# Side-chain substitutions in a minibinder against a bacterial cupin

The target is a bacterial Cupin 2 conserved barrel domain-containing protein.

Target sequence: MTTAQIRTDLPLFKAVAGHHQPAPFYLTSDMFGGLPVQLAGGELSDKVGKPVADPHTHPVPEIYLLVSPNPGGARISVLLDGDEHELSSPATLYIPAGAEHRFVTLAAEPGSYCFGVLLGEDA

Starting minibinder: SEEERKENLKKQARAALALIMQIGQAYKNGASQEEIMDLIQQLLDVLQNMVKEYGAEDIVRAFQEVLNQ

Predicted starting complex, target first:
């Protein structure tokens, strides 16, 4: 195990339920002997129309934070418990624990992100 | 200068991480959704400033540097 080394490997790509590819994480719950949060998210401009996950759930809340260099430079559609919510950057959305969710990128300029702050372990 | 630019980015990354930790701790301590959303708005503002001025590689590097301190 090499986890005692200085971290030069961010983002950490984690296989998570519902995701088509390992997801980029910047904080994981196992860092530093345990964290109460995780931070994930990737750049969106090459993901228009290409959701990174199927609809899924996890036992902790998640907070989406949609940002872009210019206001309105990113738009996403979020499925949340059967309802669709359109967000335009800058925006945030609180996803309750256990709520079924997934986002699809509708438009994204270069440098746009949808960050996810998970309030605990995703599984 | 480029050094000032990098140091400013590290300050913002540090602020973002501090807010993320505050959000996590507040939730763990039973804080209301409204209280968490206030911290989230502050985090959104910091992240928005970072993506406005910096590229993805620089942002990731700044997070790495702050986490390795």
């Amino acid at each position: 195990m090499t986890t005692a080394q200085i971290r030069t490997d961010l983002p950490l790509f984690k296989a998570v339920a519902g995701h088509h590819q390992p997801a980029p994480f910047y904080l994981t719950s196992d860092m530093f002997g345990g964290l109460p949060v995780q931070l994930a998210g990737g750049e969106l401009s090459d993901k228009v129309g290409k959701p990174v996950a199927d609809p899924h759930t996890h036992p902790v809340p998640e907070i989406y934070l949609l940002v872009s260099p210019n206001p309105g430079g990113a738009r996403i559609s979020v499925l949340l418990d059967g309802d669709e919510h359109e967000l335009s950057s800058p925006a945030t959305l609180y996803i309750p624990a256990g709520a079924e969710h997934r986002f699809v990128t509708l438009a994204a300029e270069p440098g746009s992100y949808c960050f996810g702050v998970l309030l605990g372990e995703d599984a | 200068s480029e050094e000032e630019r990098k140091e400013n980015l590290k300050k913002q990354a540090r602020a973002a991480l501090a807010l993320i930790m505050q959000i996590g701790q507040a939730y763990k301590n039973g804080a209301s959704q409204e209280e968490i959303m206030d911290l989230i708005q502050q985090l959104l503002d910091v992240l928005q400033n970072m993506v406005k001025e910096y590229g993805a590689e620089d942002i990731v590097r700044a997070f790495q540097e702050v986490l390795n301190q």

All structures here, and all verdicts on whether binding rises, falls or holds, come from computation rather than measurement.

## 1. Y27F and L44W

Together, Y27F and L44W bring a large predicted loss. Binder Tyr27, in helix 1, originally touches target Pro61 and Leu119, while binder Leu44, in helix 2, meets target Leu65, Pro90 and Ala91. The mutant cannot be placed reliably. The missing hydroxyl, the bulky indole or both could be responsible.

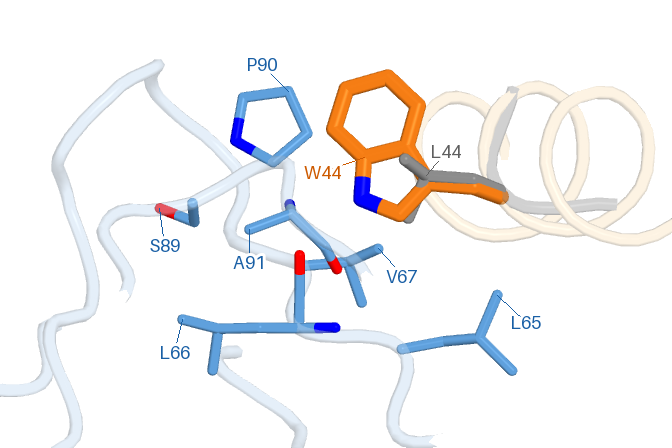
L44W overlaid on the earlier pose near target Leu65, Pro90 and Ala91, with the old side chain gray, the new one orange and target residues blue. In every panel, a dashed line is a polar contact in that particular model; the text goes by what most predictions agree on, which may be fewer bonds.

## 2. G24F

G24F is predicted to weaken binding. Glycine in helix 1 only grazes target Pro36, Val37 and Leu119, whereas phenylalanine rests against them. However, binder Met21 loses target Leu35 and binder Gln33 loses target Tyr94, so fitting the ring may disturb the surrounding interface.

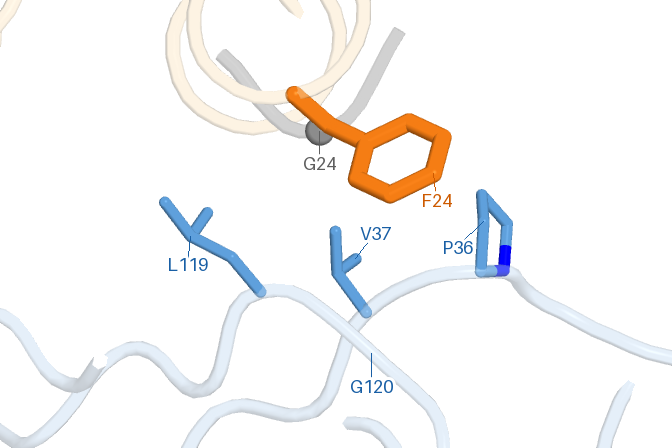
G24F beside target Pro36, Val37 and Leu119.

## 3. L44F

With L44F, predicted affinity is essentially unchanged. The ring keeps leucine's partners and adds target Leu66, Val67 and Thr92, but binder Ile40 and Leu47 lose target Thr92 and Leu65, respectively. Gains and losses may cancel, and the starting design remains the running best.

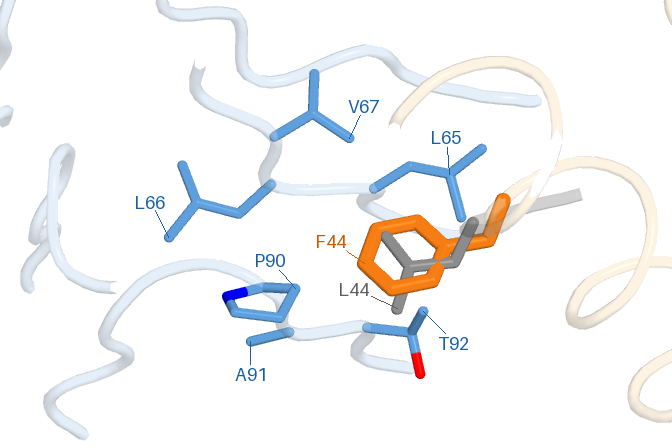
L44F among target Leu65, Val67, Pro90 and Thr92.

## 4. I40R

Predicted affinity falls sharply with I40R. Isoleucine in helix 2 lies against the target's strand residues Ile63 and Thr92; arginine retains only Ile63. This largely nonpolar surface probably offers little compensation for stripping water from a charged group.

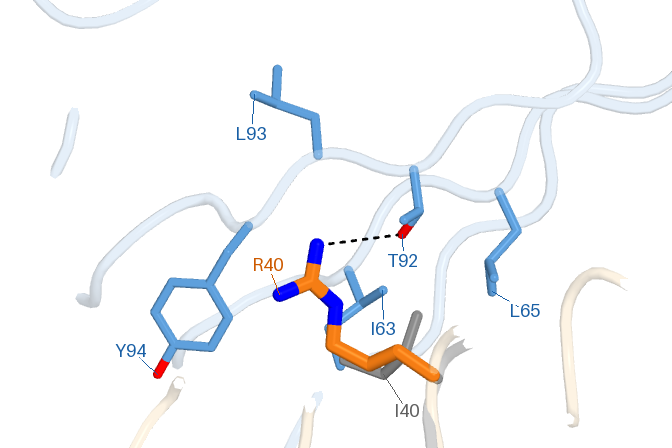
I40R near target Ile63, Leu65 and Thr92.

## 5. L44R and V51A

The mutant carrying L44R and V51A ranks far lower, and its binding mode is uncertain. Arginine puts a charge where leucine met target Leu65, and alanine shortens a helix 2 side chain that touched target Val67 and Ser68. Either could undermine hydrophobic packing.

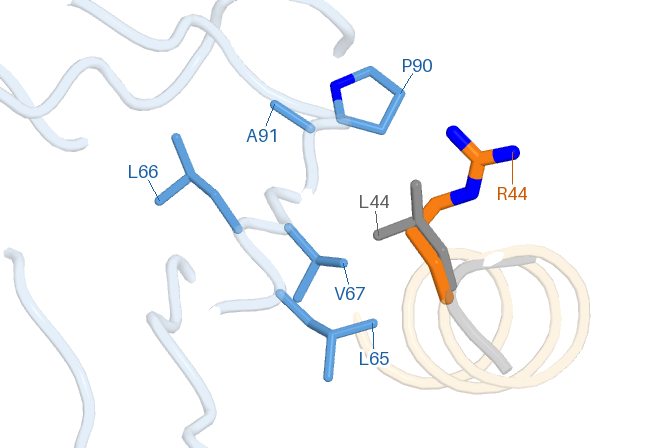
L44R overlaid on the earlier pose near target Leu65, Pro90 and Ala91.

## 6. Y27I and Q48H

Combining Y27I with Q48H is predicted to weaken binding greatly. No dependable pose emerges. Isoleucine removes the ring beside target Pro61, while histidine may not reproduce the hydrogen bond from binder Gln48, in helix 2, to the backbone of target Ser68. This mutant cannot separate the two effects.

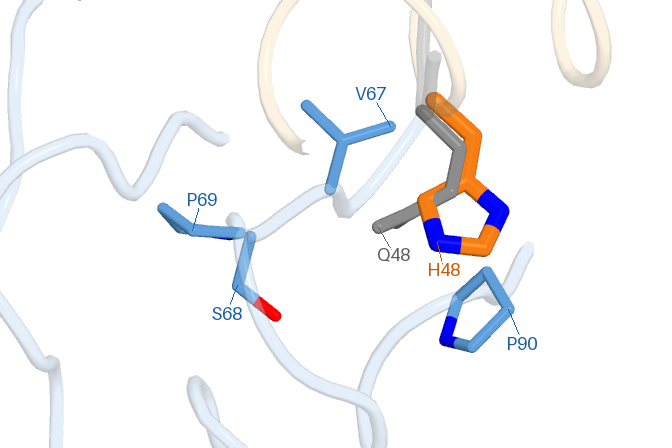
Q48H near target Val67, Ser68 and Pro69.

## 7. Q33D and M37Q

Q33D and M37Q produce a steep predicted loss, leaving the complex poorly defined. Both original helix 2 residues lean on target Tyr94. A short, charged aspartate and a polar glutamine plausibly cover that aromatic ring less well.

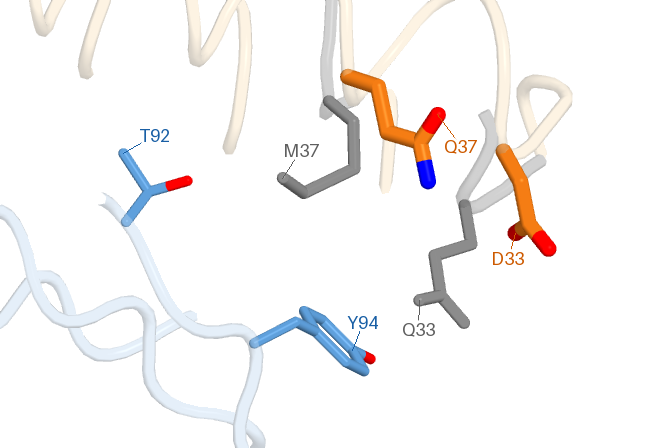
M37Q and Q33D beside target Thr92 and Tyr94.

## 8. L44V

Predicted affinity is much lower with L44V, and the binder finds no reliable placement. Valine is hydrophobic, but shorter than leucine and less favorable in a helix. Since phenylalanine is tolerated here, the position seems to need enough reach to meet target Leu65 and Pro90.

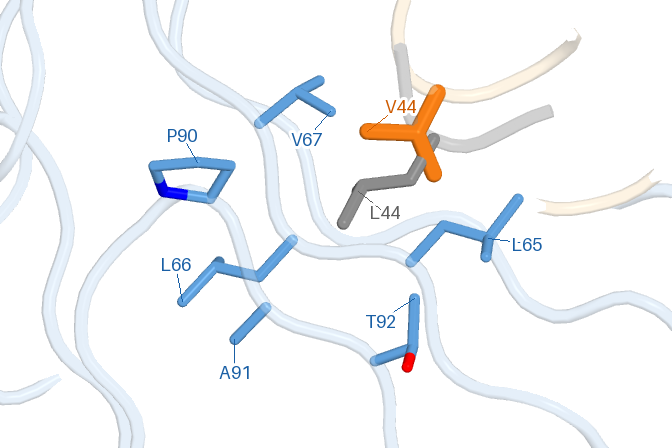
L44V near target Leu65, Pro90 and Ala91.

## 9. Q25I and V51R

The pair Q25I and V51R ranks far below the running best, without a trustworthy pose. Binder Gln25, in helix 1, only brushes target Pro36, whereas binder Val51 sits against target Val67 and Ser68. That makes the long, charged arginine the likelier cause, though neither substitution is isolated.

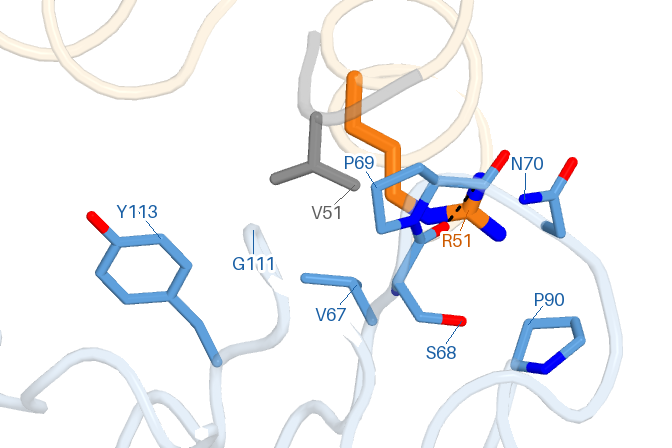
V51R near target Val67, Ser68 and Tyr113.

## 10. V60F

V60F gives a predicted loss. In helix 3, valine contacts target Leu10; phenylalanine gives this up for target Tyr26 and Tyr113. The ring reaches these tyrosines but cannot form conventional hydrogen bonds with their hydroxyls, which may make the exchange unprofitable.

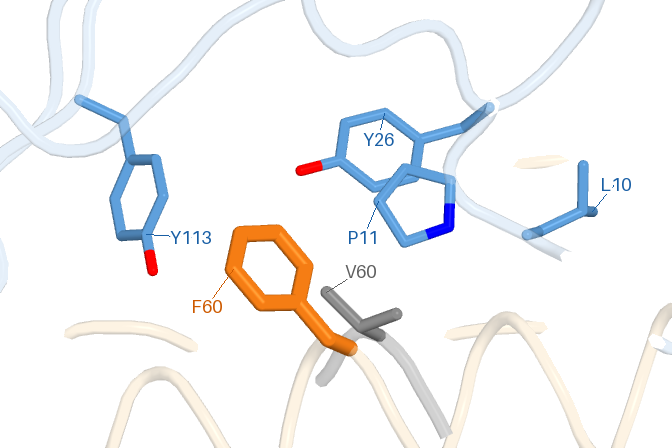
V60F among target Leu10, Tyr26 and Tyr113.

## 11. Y27R and M37Q

With Y27R and M37Q, predicted affinity decreases greatly. The binder adopts a different pose, in which Arg27 keeps target Pro61 but loses Leu119, and binder Gln37 has no stable partner in place of target Tyr94. Both substitutions add polarity, probably at the expense of nonpolar packing.

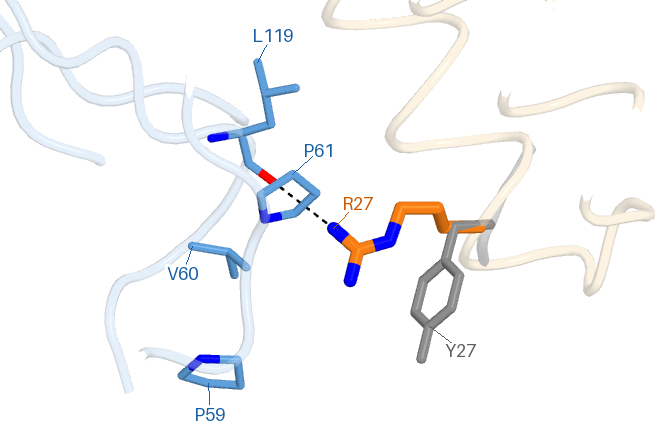
Y27R near target Pro61 and Leu119, with the old binder overlaid on the new pose.

## 12. L67I

L67I lowers predicted affinity. Isoleucine in helix 3 preserves leucine's contacts with target Leu27 and Phe32 and adds target Leu10, so the contacts do not explain the loss. Branching close to the backbone may suit the helix less well.

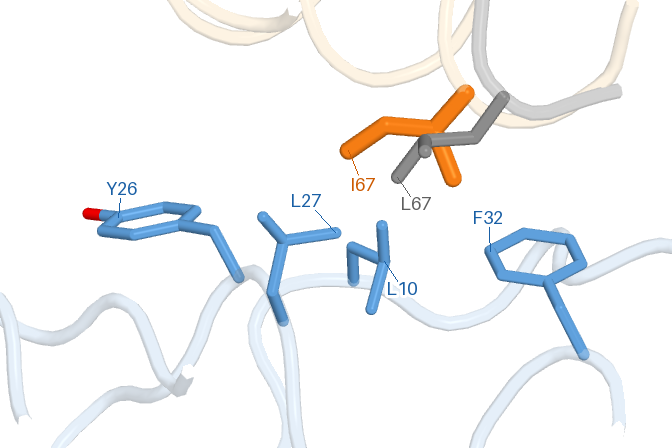
L67I beside target Leu10, Leu27 and Phe32.

## 13. M21I and Q33D

A large predicted loss follows M21I and Q33D. Methionine in helix 1 reaches target Leu27 and Leu35, but the shorter isoleucine merely skims target Leu35, Pro36 and Val37. Binder Asp33 also fails to hold target Tyr94. Lost reach at either position could account for the result.

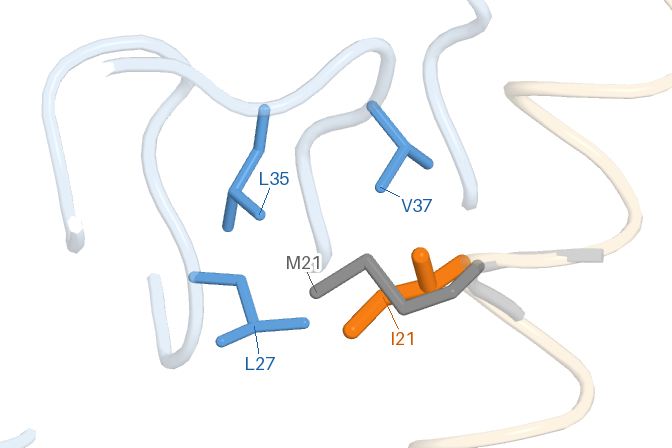
M21I near target Leu27, Leu35 and Val37.

## 14. A56P and V60H

A56P with V60H is predicted to strengthen binding, and this mutant becomes the running best. In helix 3, Pro56 touches target Gly111, where alanine touched target Tyr113. Histidine trades valine's contact with target Leu10 for both packing and hydrogen bonds with target Tyr26 and Tyr113. Its polar ring seems well matched to tyrosines, but this mutant alone cannot apportion the credit.

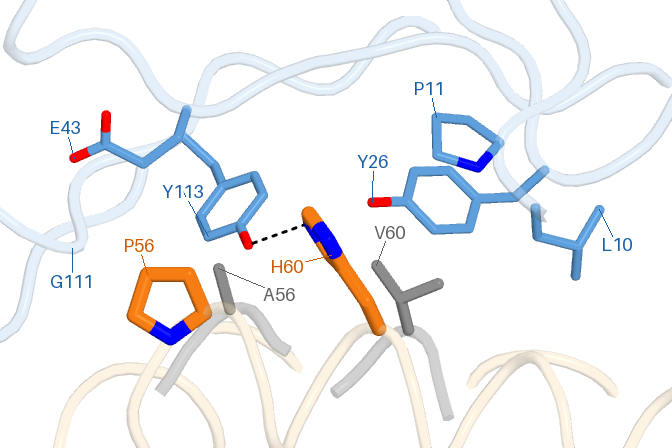
V60H and A56P near target Tyr26, Gly111 and Tyr113.

## 15. V51K

Added to the new running best, V51K sharply lowers predicted affinity. Valine nestles against target Val67, Ser68 and Tyr113; with lysine, no convincing complex forms. Echoing the arginine mutant, this suggests that the site accommodates a long, charged side chain poorly.

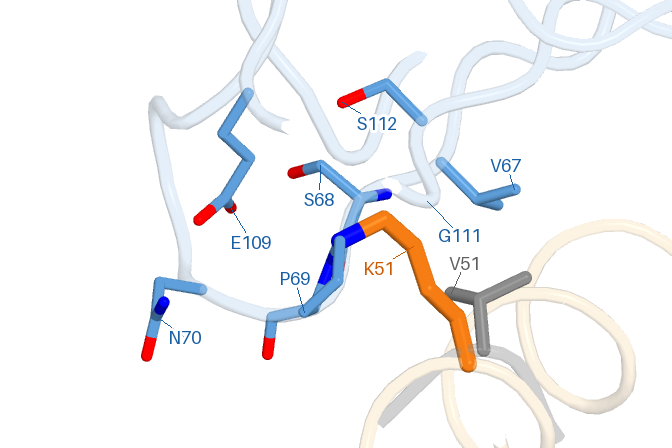
V51K overlaid on the earlier pose near target Val67, Ser68 and Gly111.

## 16. Q64S

Q64S brings a predicted gain and joins A56P and V60H in the running best. Glutamine in helix 3 touches target Thr8 and Leu10 and hydrogen-bonds to the Thr8 backbone. Serine bonds to the Leu10 backbone instead. Binder His60 also gains target Pro11, so the smaller residue may let this loop settle closer, although some contacts elsewhere are lost.

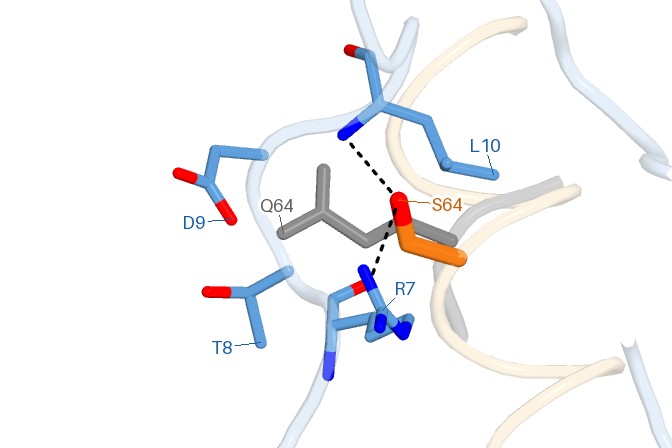
Q64S beside target Thr8, Asp9 and Leu10.

## 17. Y27I

On its own, Y27I ranks lower than the running best. Isoleucine keeps target Leu119 but swaps Pro61 for Pro36, and binder Met37 loses target Tyr94. Despite new contacts along helix 1, hydrophobicity alone apparently cannot replace tyrosine's shape and reach.

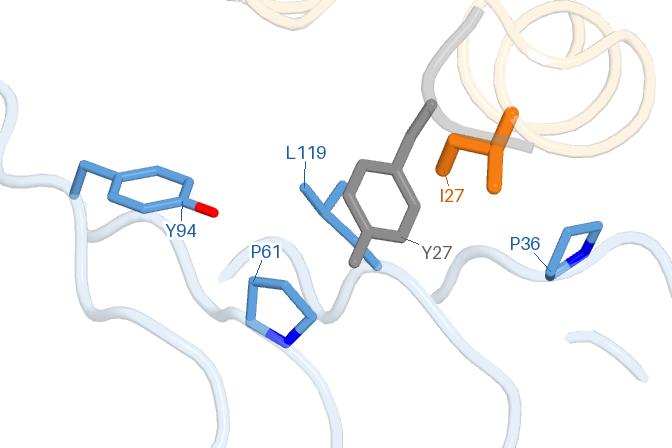
Y27I among target Pro36, Pro61 and Leu119.

## 18. F63E

Predicted affinity decreases with F63E. Both side chains contact target Tyr26 from helix 3, but glutamate offers a charge in place of a broad aromatic face, probably a poorer match. Binder Met21, Leu47 and Pro56 also lose contacts.

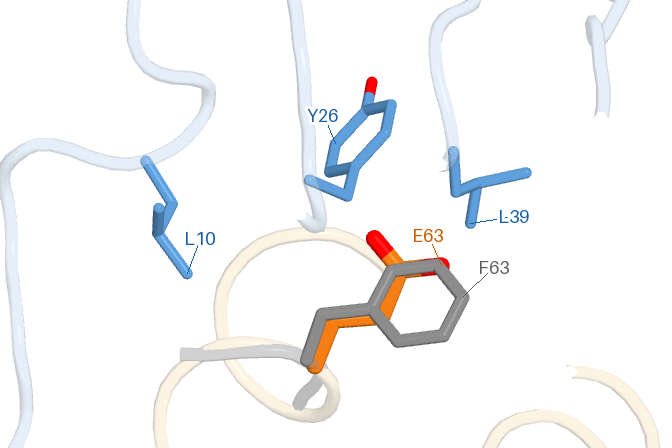
F63E near target Leu10, Tyr26 and Leu39.

## 19. H60F

H60F is predicted to weaken binding substantially. Phenylalanine still touches target Tyr26 and Tyr113 and reaches Phe115, but loses Pro11 and histidine's hydrogen bonds to the tyrosines. Together with V60F, this suggests that hydrogen bonding, beyond mere ring bulk, makes histidine valuable here.

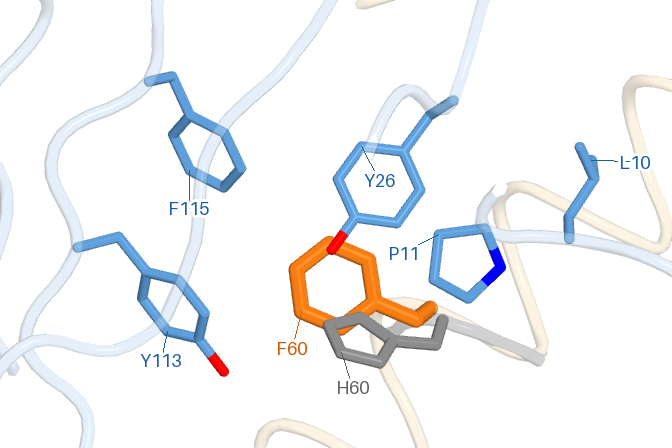
H60F among target Pro11, Tyr26, Tyr113 and Phe115.

## What this target wants from a binder

The best design overall is mutant 16, carrying A56P, V60H and Q64S. Its predicted affinity is far higher than the starting design's, and its interface is modelled with confidence.

Final sequence: SEEERKENLKKQARAALALIMQIGQAYKNGASQEEIMDLIQQLLDVLQNMVKEYGPEDIHRAFSEVLNQ

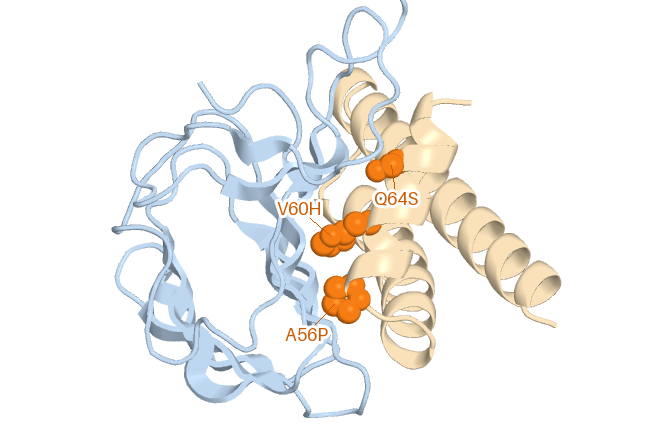
The final complex, with the target pale blue, the binder pale orange and side chains that differ from the start as orange spheres.

The predictions favor a hydrophobic face on helix 2: binder Ile40 against target Ile63 and Thr92, leucine or phenylalanine at 44 against target Leu65 and Pro90, and compact Val51 against target Val67. Binder Tyr27, Phe63 and Leu67 each outperform the single substitution tried there. Binder Met21, Gln33, Met37 and Gln48 also make contacts that seem worth keeping, though they were changed only in pairs.

Polar groups are favored where they find partners: binder His60 with target Tyr26 and Tyr113, and the small Ser64 with the backbone of target Leu10. Binder Pro56 accompanies them, with its own contribution untested.

The predictions argue against charges at binder positions 40, 51 and 63, shortening Leu44 to valine, and phenylalanine at 24 or 60. Extra contacts alone do not ensure higher predicted affinity; shape and chemistry also have to match.